Client: The target is the nucleotidyltransferase substrate binding protein from endosymbiont GvMRE of Glomus versiforme.

Target sequence: MPRYILDGELDIEHLISARDFLAEALQEAETKLEIAGTIQAFEVCYELTWKTLKKVLFAYGVEASSARETFRLAAQQGWISNPKTWFVYLKKRNITVHEYQEQIMEKVYPVLPQFLKNLNSLIKKLEKL

Starting minibinder: LPREFDDADKEKLAEFNAKVAPSKGKSLEERLEVLKRLFKELKVFRRKNDIRRAAEAGEPPPQ

Consultant: Every structure and outcome here reflects a computed view of the interface, not a laboratory measurement.

Client: True or false: the binder mutant Leu35→Phe/Leu42→Lys is predicted to bind less tightly than the starting design.

Consultant: True, much less tightly. Originally, Leu35 rests against target Gln40, and Leu42 against target Leu33 and Glu34. The mutant has no reliable placement, so its contacts are unknown. A bulky ring may crowd the first site, or a charge may sit poorly beside the target's leucine.

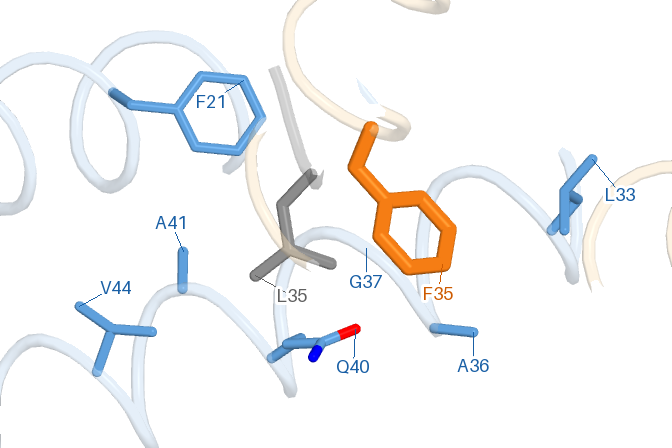
Leu35→Phe near target Phe21, Gln40 and Val44, with the old side chain gray, the new one orange and target residues blue. In every panel, a dashed line is a polar contact in that particular model; the text goes by what most predictions agree on, which may be fewer bonds.

Client: What's the predicted effect of Asp9→Glu/Ala14→Arg on binding?

Consultant: Positive, and strongly so. Asp9 only grazes target Leu33, whereas Glu9 settles against it, plausibly because of its extra methylene. Binder position 14 has no lasting target contact either way, but neither mutation can be credited alone. This mutant becomes the current lead.

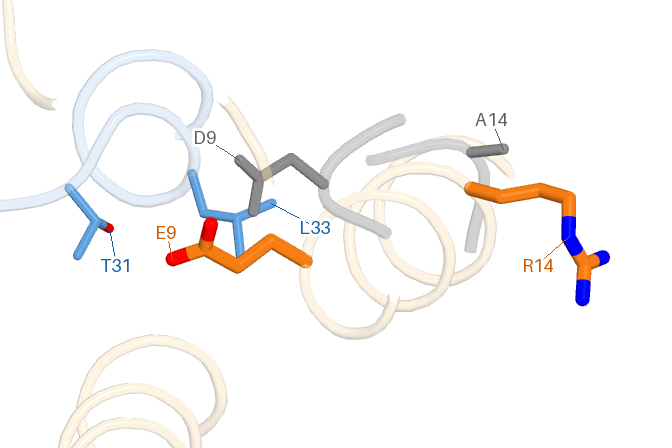
Asp9→Glu/Ala14→Arg, with target Thr31 and Leu33.

Client: Comment on whether Val20→Thr/Leu42→Ala favours or disfavours binding.

Consultant: It strongly disfavours predicted binding. Thr20 gains a hydrogen bond to target Gln40, which valine hardly reaches. However, Ala42 keeps only target Leu33 and loses Glu34, while binder Glu9 leaves target Leu33. The new bond may not repay the lost packing.

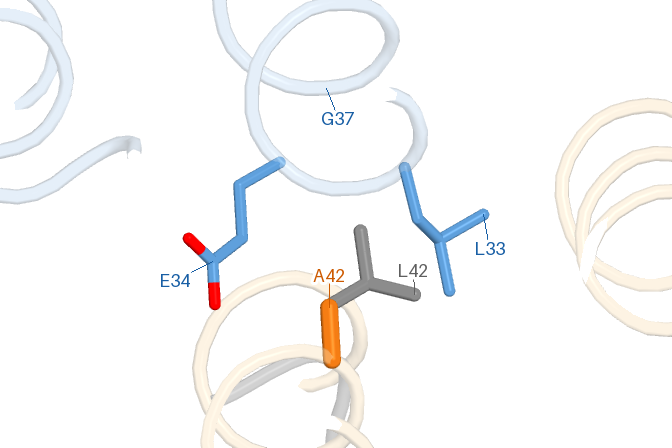
Leu42→Ala, with target Leu33, Glu34 and Gly37.

Client: Is Phe5→Tyr/Glu29→Arg expected to enhance or reduce affinity?

Consultant: It is expected to reduce it greatly. Tyr5 retains target Lys32 and Leu33 but loses phenylalanine's contact with target Met105. Arg29 meets target His14 just as glutamate does. Either the added hydroxyl or the charge reversal could be responsible.

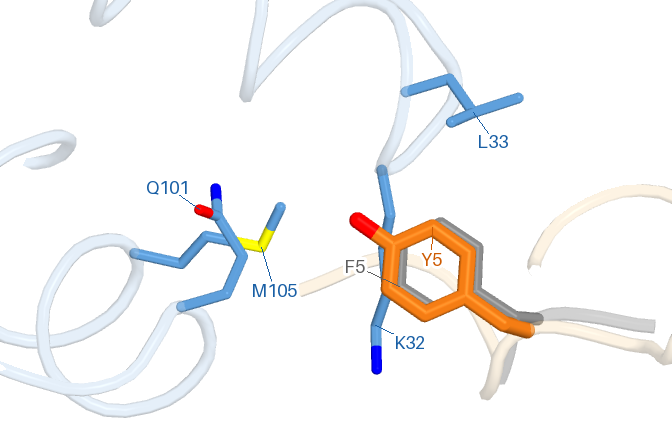
Phe5→Tyr, with target Lys32, Leu33, Gln101 and Met105.

Client: True or false: Pro2→Tyr/Lys12→Met binds less tightly than the current lead in the predictions.

Consultant: True, by a wide margin. Pro2 nestles against target Thr31, Lys32 and Ile35, while Tyr2 moves to target Met105 and Glu106. Binder Glu4 also loses its salt bridge to target Lys32. Met12 preserves lysine's contact with target Leu33, so the rearranged N-terminal loop seems the likelier cause.

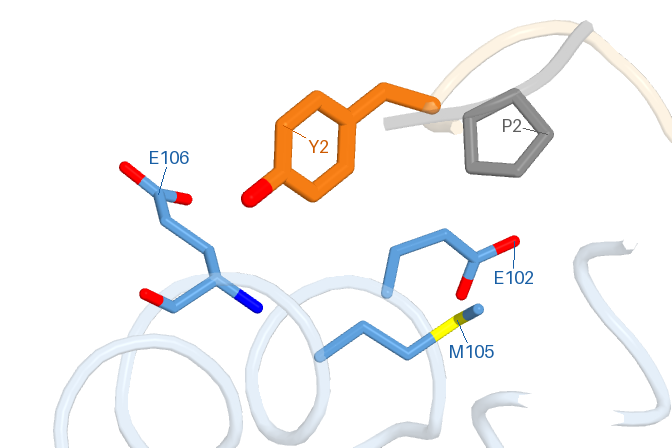
Pro2→Tyr, with the old binder overlaid on the new pose near target Glu102, Met105 and Glu106.

Client: What does Pro2→Ser/Glu9→Leu do to modelled binding?

Consultant: Negative, heavily. Ser2 holds none of proline's contacts, and binder Phe5 lets go of target Lys32 and Leu33. Leu9 still reaches target Leu33. Proline restricts the backbone, so removing it may loosen the loop.

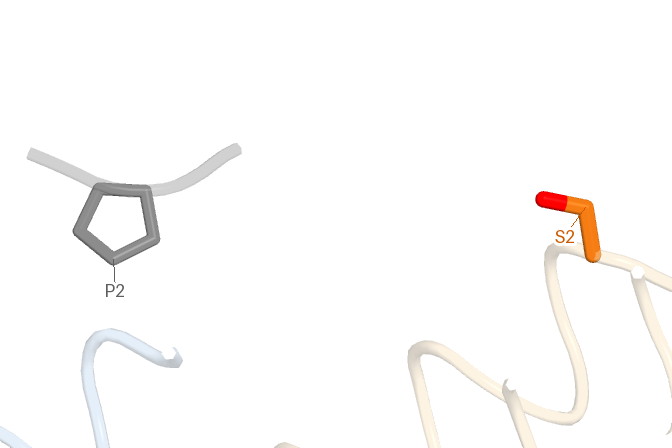
Pro2→Ser, with the old binder overlaid on the new pose and no target residue close enough to draw.

Client: Does Leu32→Val/Phe45→Val favour or disfavour binding?

Consultant: It is predicted to disfavour it strongly. Binder Leu32 spans target Ser17, Ala18, Phe21 and Val44, but valine reaches only Ala18 and Val44. Val45 gives up phenylalanine's contact with target Leu33. Both smaller side chains probably leave hydrophobic surface uncovered.

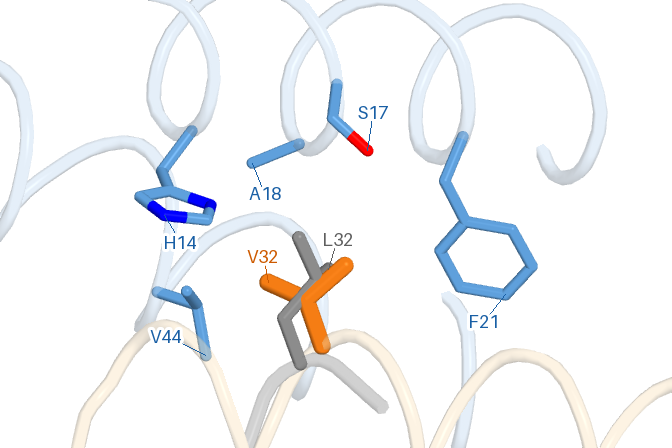
Leu32→Val, with target Ser17, Ala18, Phe21 and Val44.

Client: Should Glu9→Ala/Glu29→Arg be affinity-enhancing or affinity-reducing?

Consultant: It is expected to be sharply reducing. Ala9 only brushes target Leu33, where glutamate makes firm contact, and Arg29 stays against target His14. As in the earlier Arg29 mutant, binder Phe39 loses target Gly37. That casts suspicion on the arginine without isolating it.

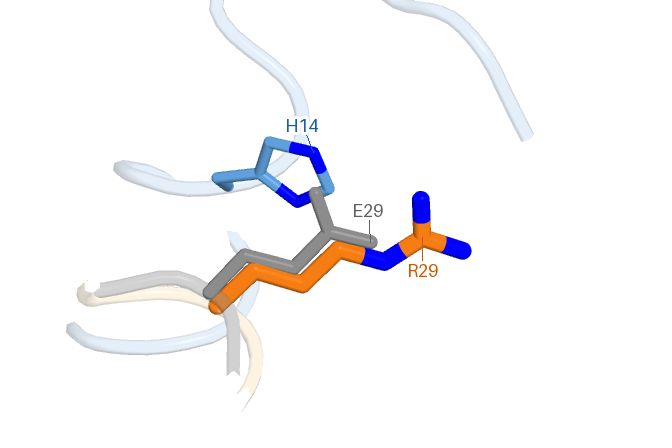
Glu29→Arg beside target His14.

Client: True or false: Pro2→Asp/Leu42→Thr has weaker computed binding than the current lead.

Consultant: True, far weaker. Asp2 abandons proline's site at target Thr31, Lys32 and Ile35, and binder Phe5 and Glu9 both lose target Leu33. Thr42 keeps leucine's partners, target Leu33 and Glu34, though with less nonpolar surface to offer. A disturbed loop is again a plausible contributor.

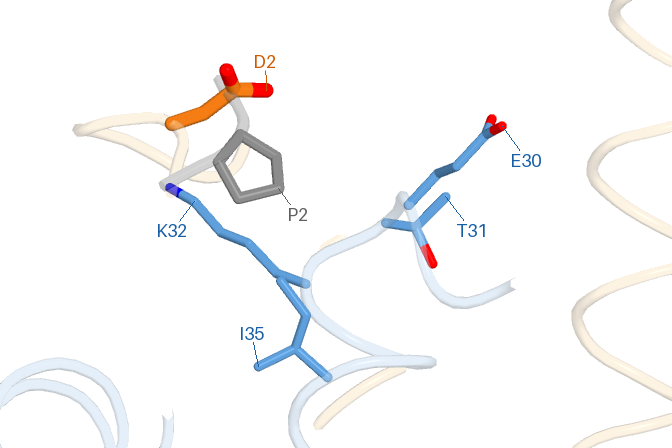
Pro2→Asp, with target Glu30, Thr31, Lys32 and Ile35.

Client: How does Leu28→His/Phe39→Asn affect predicted binding?

Consultant: Negatively, and by a lot. His28 keeps target Glu47 and Leu48, adding a hydrogen bond to the former and contact with target Lys51. Asn39 retains target Phe21 and Gly37 but loses Ala25 and Glu34. Polar gains may be a poor trade for a broad aromatic ring.

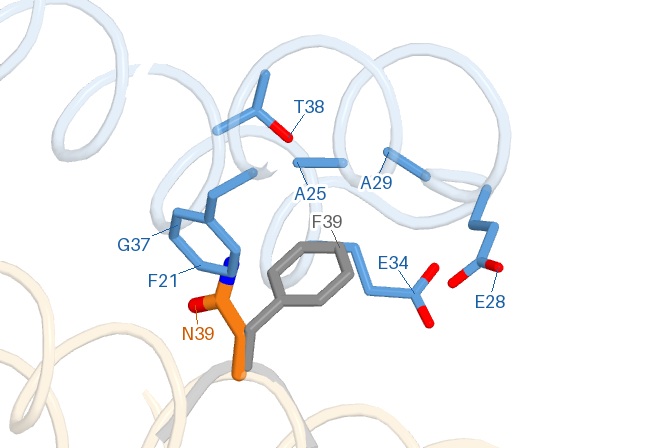
Phe39→Asn, with target Phe21, Ala25, Glu34 and Gly37.

Client: Comment on whether Lys24→Ala/Arg46→Met favours binding.

Consultant: It greatly disfavours modelled binding. Lys24 scarcely meets the target, and alanine makes no stable contact. Arg46, however, forms salt bridges with target Glu30 and Glu34, while Met46 merely lies against target Thr31 and Leu33. Losing the positive charge at this acidic patch probably matters.

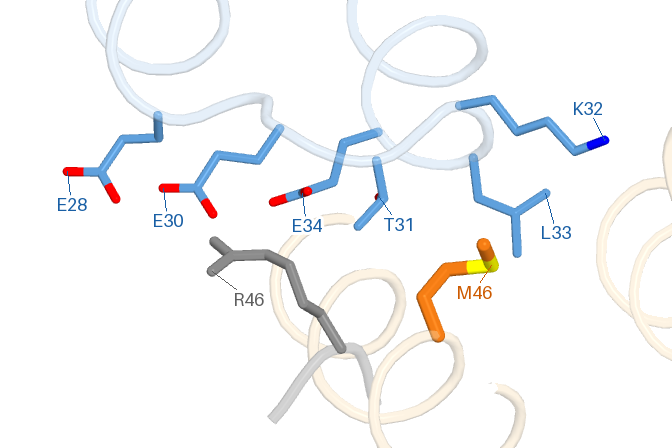
Arg46→Met, with target Glu30, Thr31, Leu33 and Glu34.

Client: Is Phe5→Leu/Lys43→Leu expected to enhance or reduce affinity?

Consultant: It is expected to enhance it. Leu5 keeps target Lys32 and Leu33 while releasing Met105. Leu43 exchanges lysine's salt bridges to target Glu24 and Glu28 for packing against target Glu28 and Glu34. Exposed salt bridges often contribute little, and glutamate's methylenes can support a leucine, which may explain the trade. Binder Leu1 also gains target Glu106, and binder Leu13 gains target Gln101. Both mutations join the current lead.

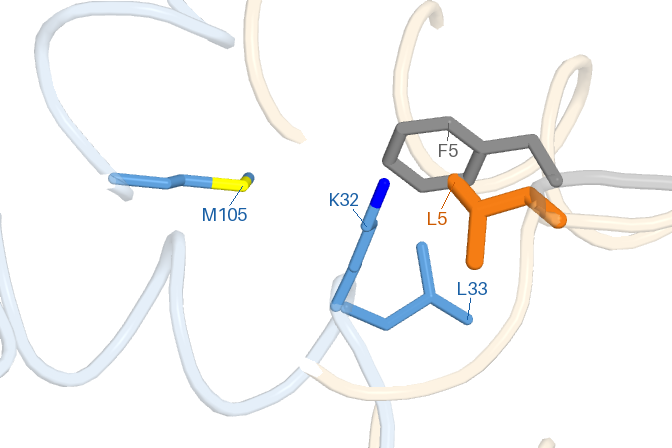
Phe5→Leu, with target Lys32, Leu33 and Met105.

Client: True or false: Phe16→Leu/Leu35→Ile is predicted to bind less tightly than this new lead.

Consultant: True, less tightly. Phe16 covers target Gly37 and Gln40, whereas Leu16 finds no consistent partner. Ile35 keeps leucine's contacts with target Phe21 and Gln40. Because glycine has no side chain, reaching that surface may take a large residue.

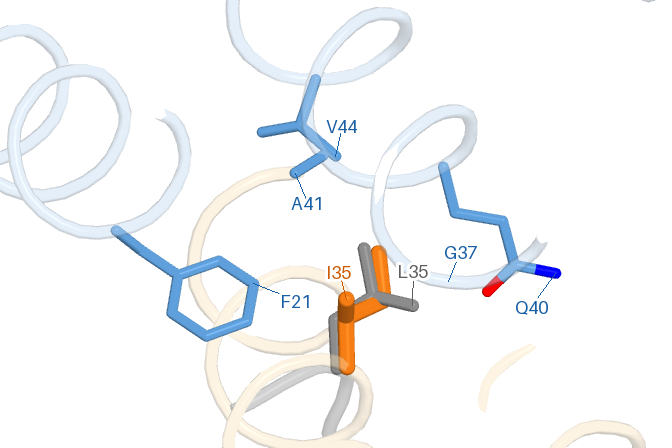
Leu35→Ile, with target Phe21, Gly37 and Gln40.

Client: What's the computed effect of Leu5→Ile/Leu28→Gly on binding?

Consultant: Negative, severely. Ile5 keeps target Lys32 but loses Leu33. Gly28 gives up leucine's hold on target Glu47 and Leu48, only skimming target Val44 and Leu48. Glycine may also destabilize the binder's second helix, where it sits.

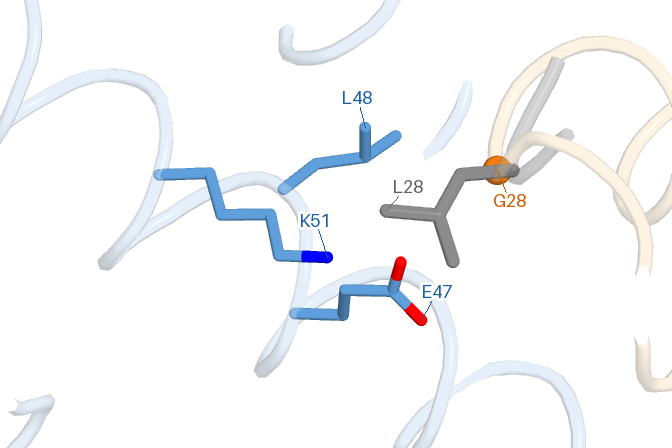
Leu28→Gly, with target Glu47, Leu48 and Lys51.

Client: Does Arg31→Gly/Leu43→Asn favour or disfavour binding?

Consultant: It disfavours predicted binding. Gly31 loses arginine's salt bridge to target Glu43 and its contact with target Val44, though it also removes a positive charge near target Arg93. Asn43 replaces leucine's packing with a hydrogen bond to target Glu28. Binder Lys24 takes over the bridge to target Glu43, apparently without making up the losses.

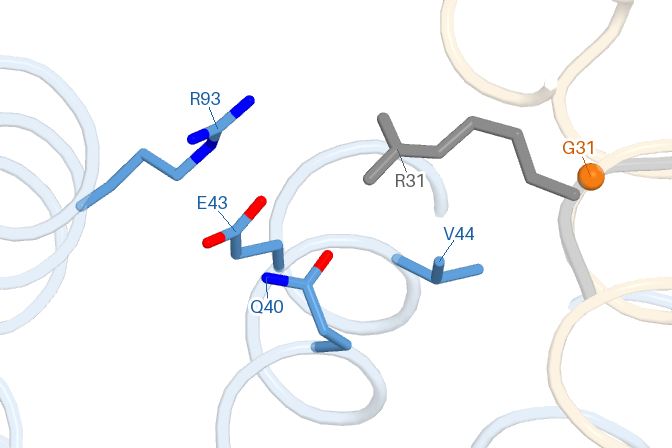
Arg31→Gly, with target Gln40, Glu43, Val44 and Arg93.

Client: Would you expect Lys24→Leu/Leu42→Arg to raise or lower affinity?

Consultant: It is expected to lower it greatly. Binder position 24 loses only a glancing contact with target Gln40. Arg42 gains a salt bridge to target Glu34 but leaves target Leu33, which leucine covers. This suggests that nonpolar coverage is worth more here than charge pairing.

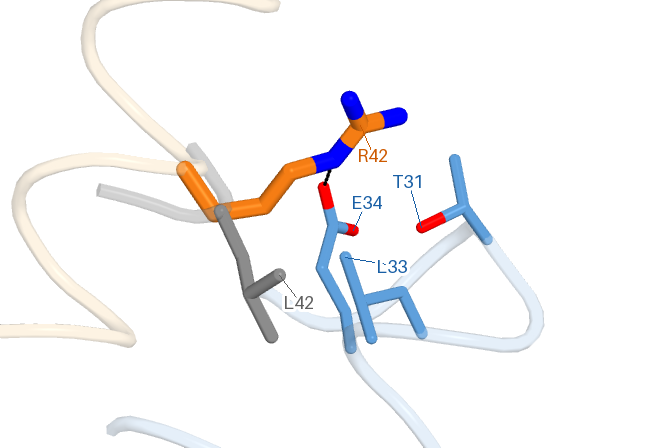
Leu42→Arg, with target Thr31, Leu33 and Glu34.

Client: True or false: Leu5→Met/Phe39→Tyr is modelled to bind less tightly than the current lead.

Consultant: False; predicted binding is roughly equal. Met5 touches target Lys32 and Leu33 as leucine does. Tyr39 preserves most of the ring's contacts and adds hydrogen bonds to the backbone of target Ala25 and Ala29. These may only repay the cost of stripping water from the hydroxyl. The current lead stays.

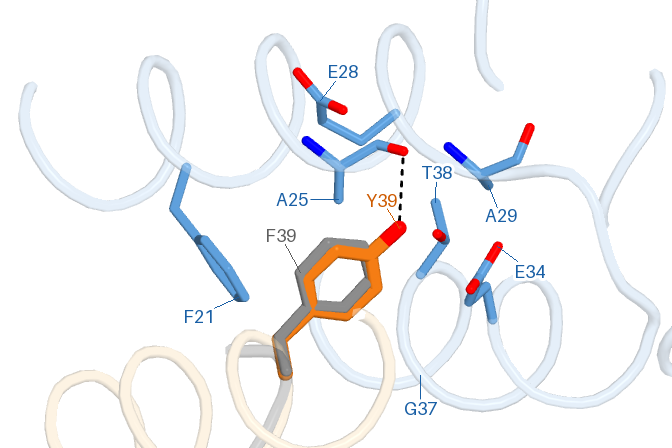
Phe39→Tyr, with target Phe21, Ala25, Ala29 and Glu34.

Client: What's the predicted effect of Leu5→Met/Lys24→Met?

Consultant: Neutral. Met5 again keeps leucine's partners, and Met24 loses only lysine's faint touch on target Gln40. Both seem tolerated, but neither is carried forward.

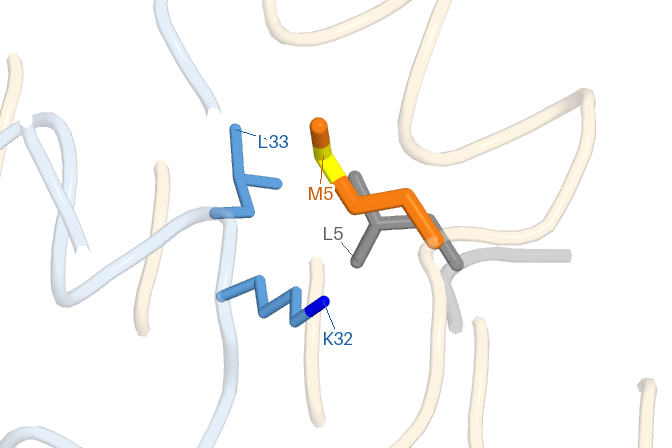
Leu5→Met, with target Lys32 and Leu33.

Client: Comment on whether Leu32→Thr/Leu43→Tyr favours or disfavours binding.

Consultant: It disfavours computed binding. Thr32 retains target Ala18 but loses Ser17, Phe21 and Val44. Tyr43 hardly engages target Glu28 and Glu34, against which leucine sits closely. Like valine, threonine is probably too short for binder position 32, though the tyrosine may share the blame.

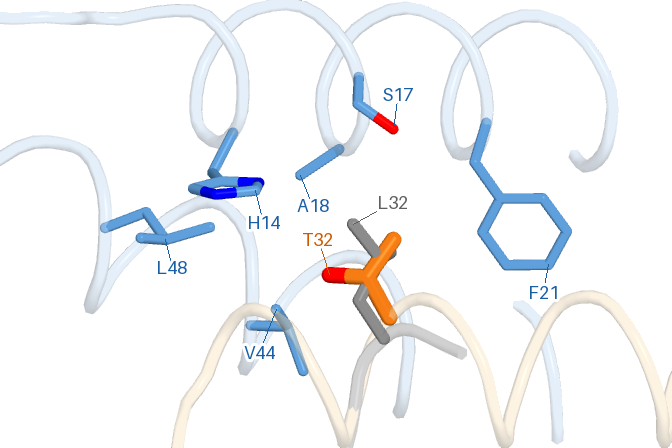
Leu32→Thr, with target Ser17, Ala18, Phe21 and Val44.

Client: Which design comes out best overall?

Consultant: The one carrying Phe5→Leu/Asp9→Glu/Ala14→Arg/Lys43→Leu. It is predicted to bind far better than the starting design, and its interface is modelled with confidence.

Final sequence: LPRELDDAEKEKLREFNAKVAPSKGKSLEERLEVLKRLFKELLVFRRKNDIRRAAEAGEPPPQ

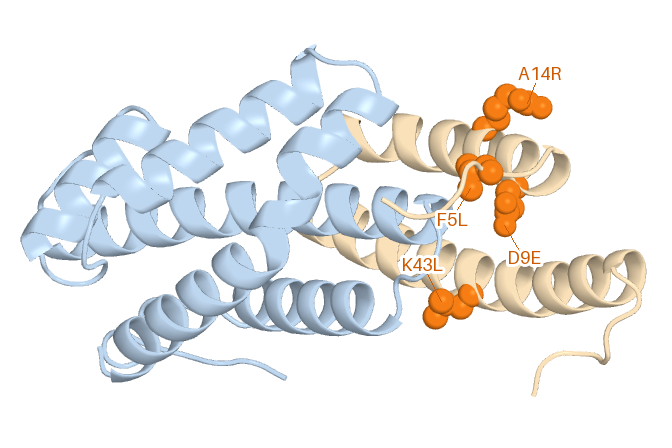
The whole final complex, with the target pale blue, the binder pale orange and side chains that differ from the start as orange spheres.

Client: What does this target want from a binder?

Consultant: Since the mutations come in pairs, preferences at single positions are inferences. The predictions favour large nonpolar side chains along the binder's second helix: Leu28 against target Glu47 and Leu48, Leu32 against target Phe21 and Val44, and phenylalanine or tyrosine at position 39 over target Phe21 and Ala25. Binder Leu43 suits the flanks of target Glu28 and Glu34, while Phe16, from the first helix, covers target Gly37.

They also favour surrounding target Leu33 with binder Leu42, Phe45, Glu9 and leucine or methionine at position 5, with Pro2 seating the loop nearby. Positive charge appears useful at binder Arg46, facing target Glu30 and Glu34, and at binder Arg31, facing target Glu43.

They argue against replacing the binder's Pro2 or Leu42, shortening its anchors at positions 28, 32 and 39, putting glycine in its second helix, or placing arginine at position 29. A new hydrogen bond or salt bridge is generally not predicted to pay for lost hydrophobic packing.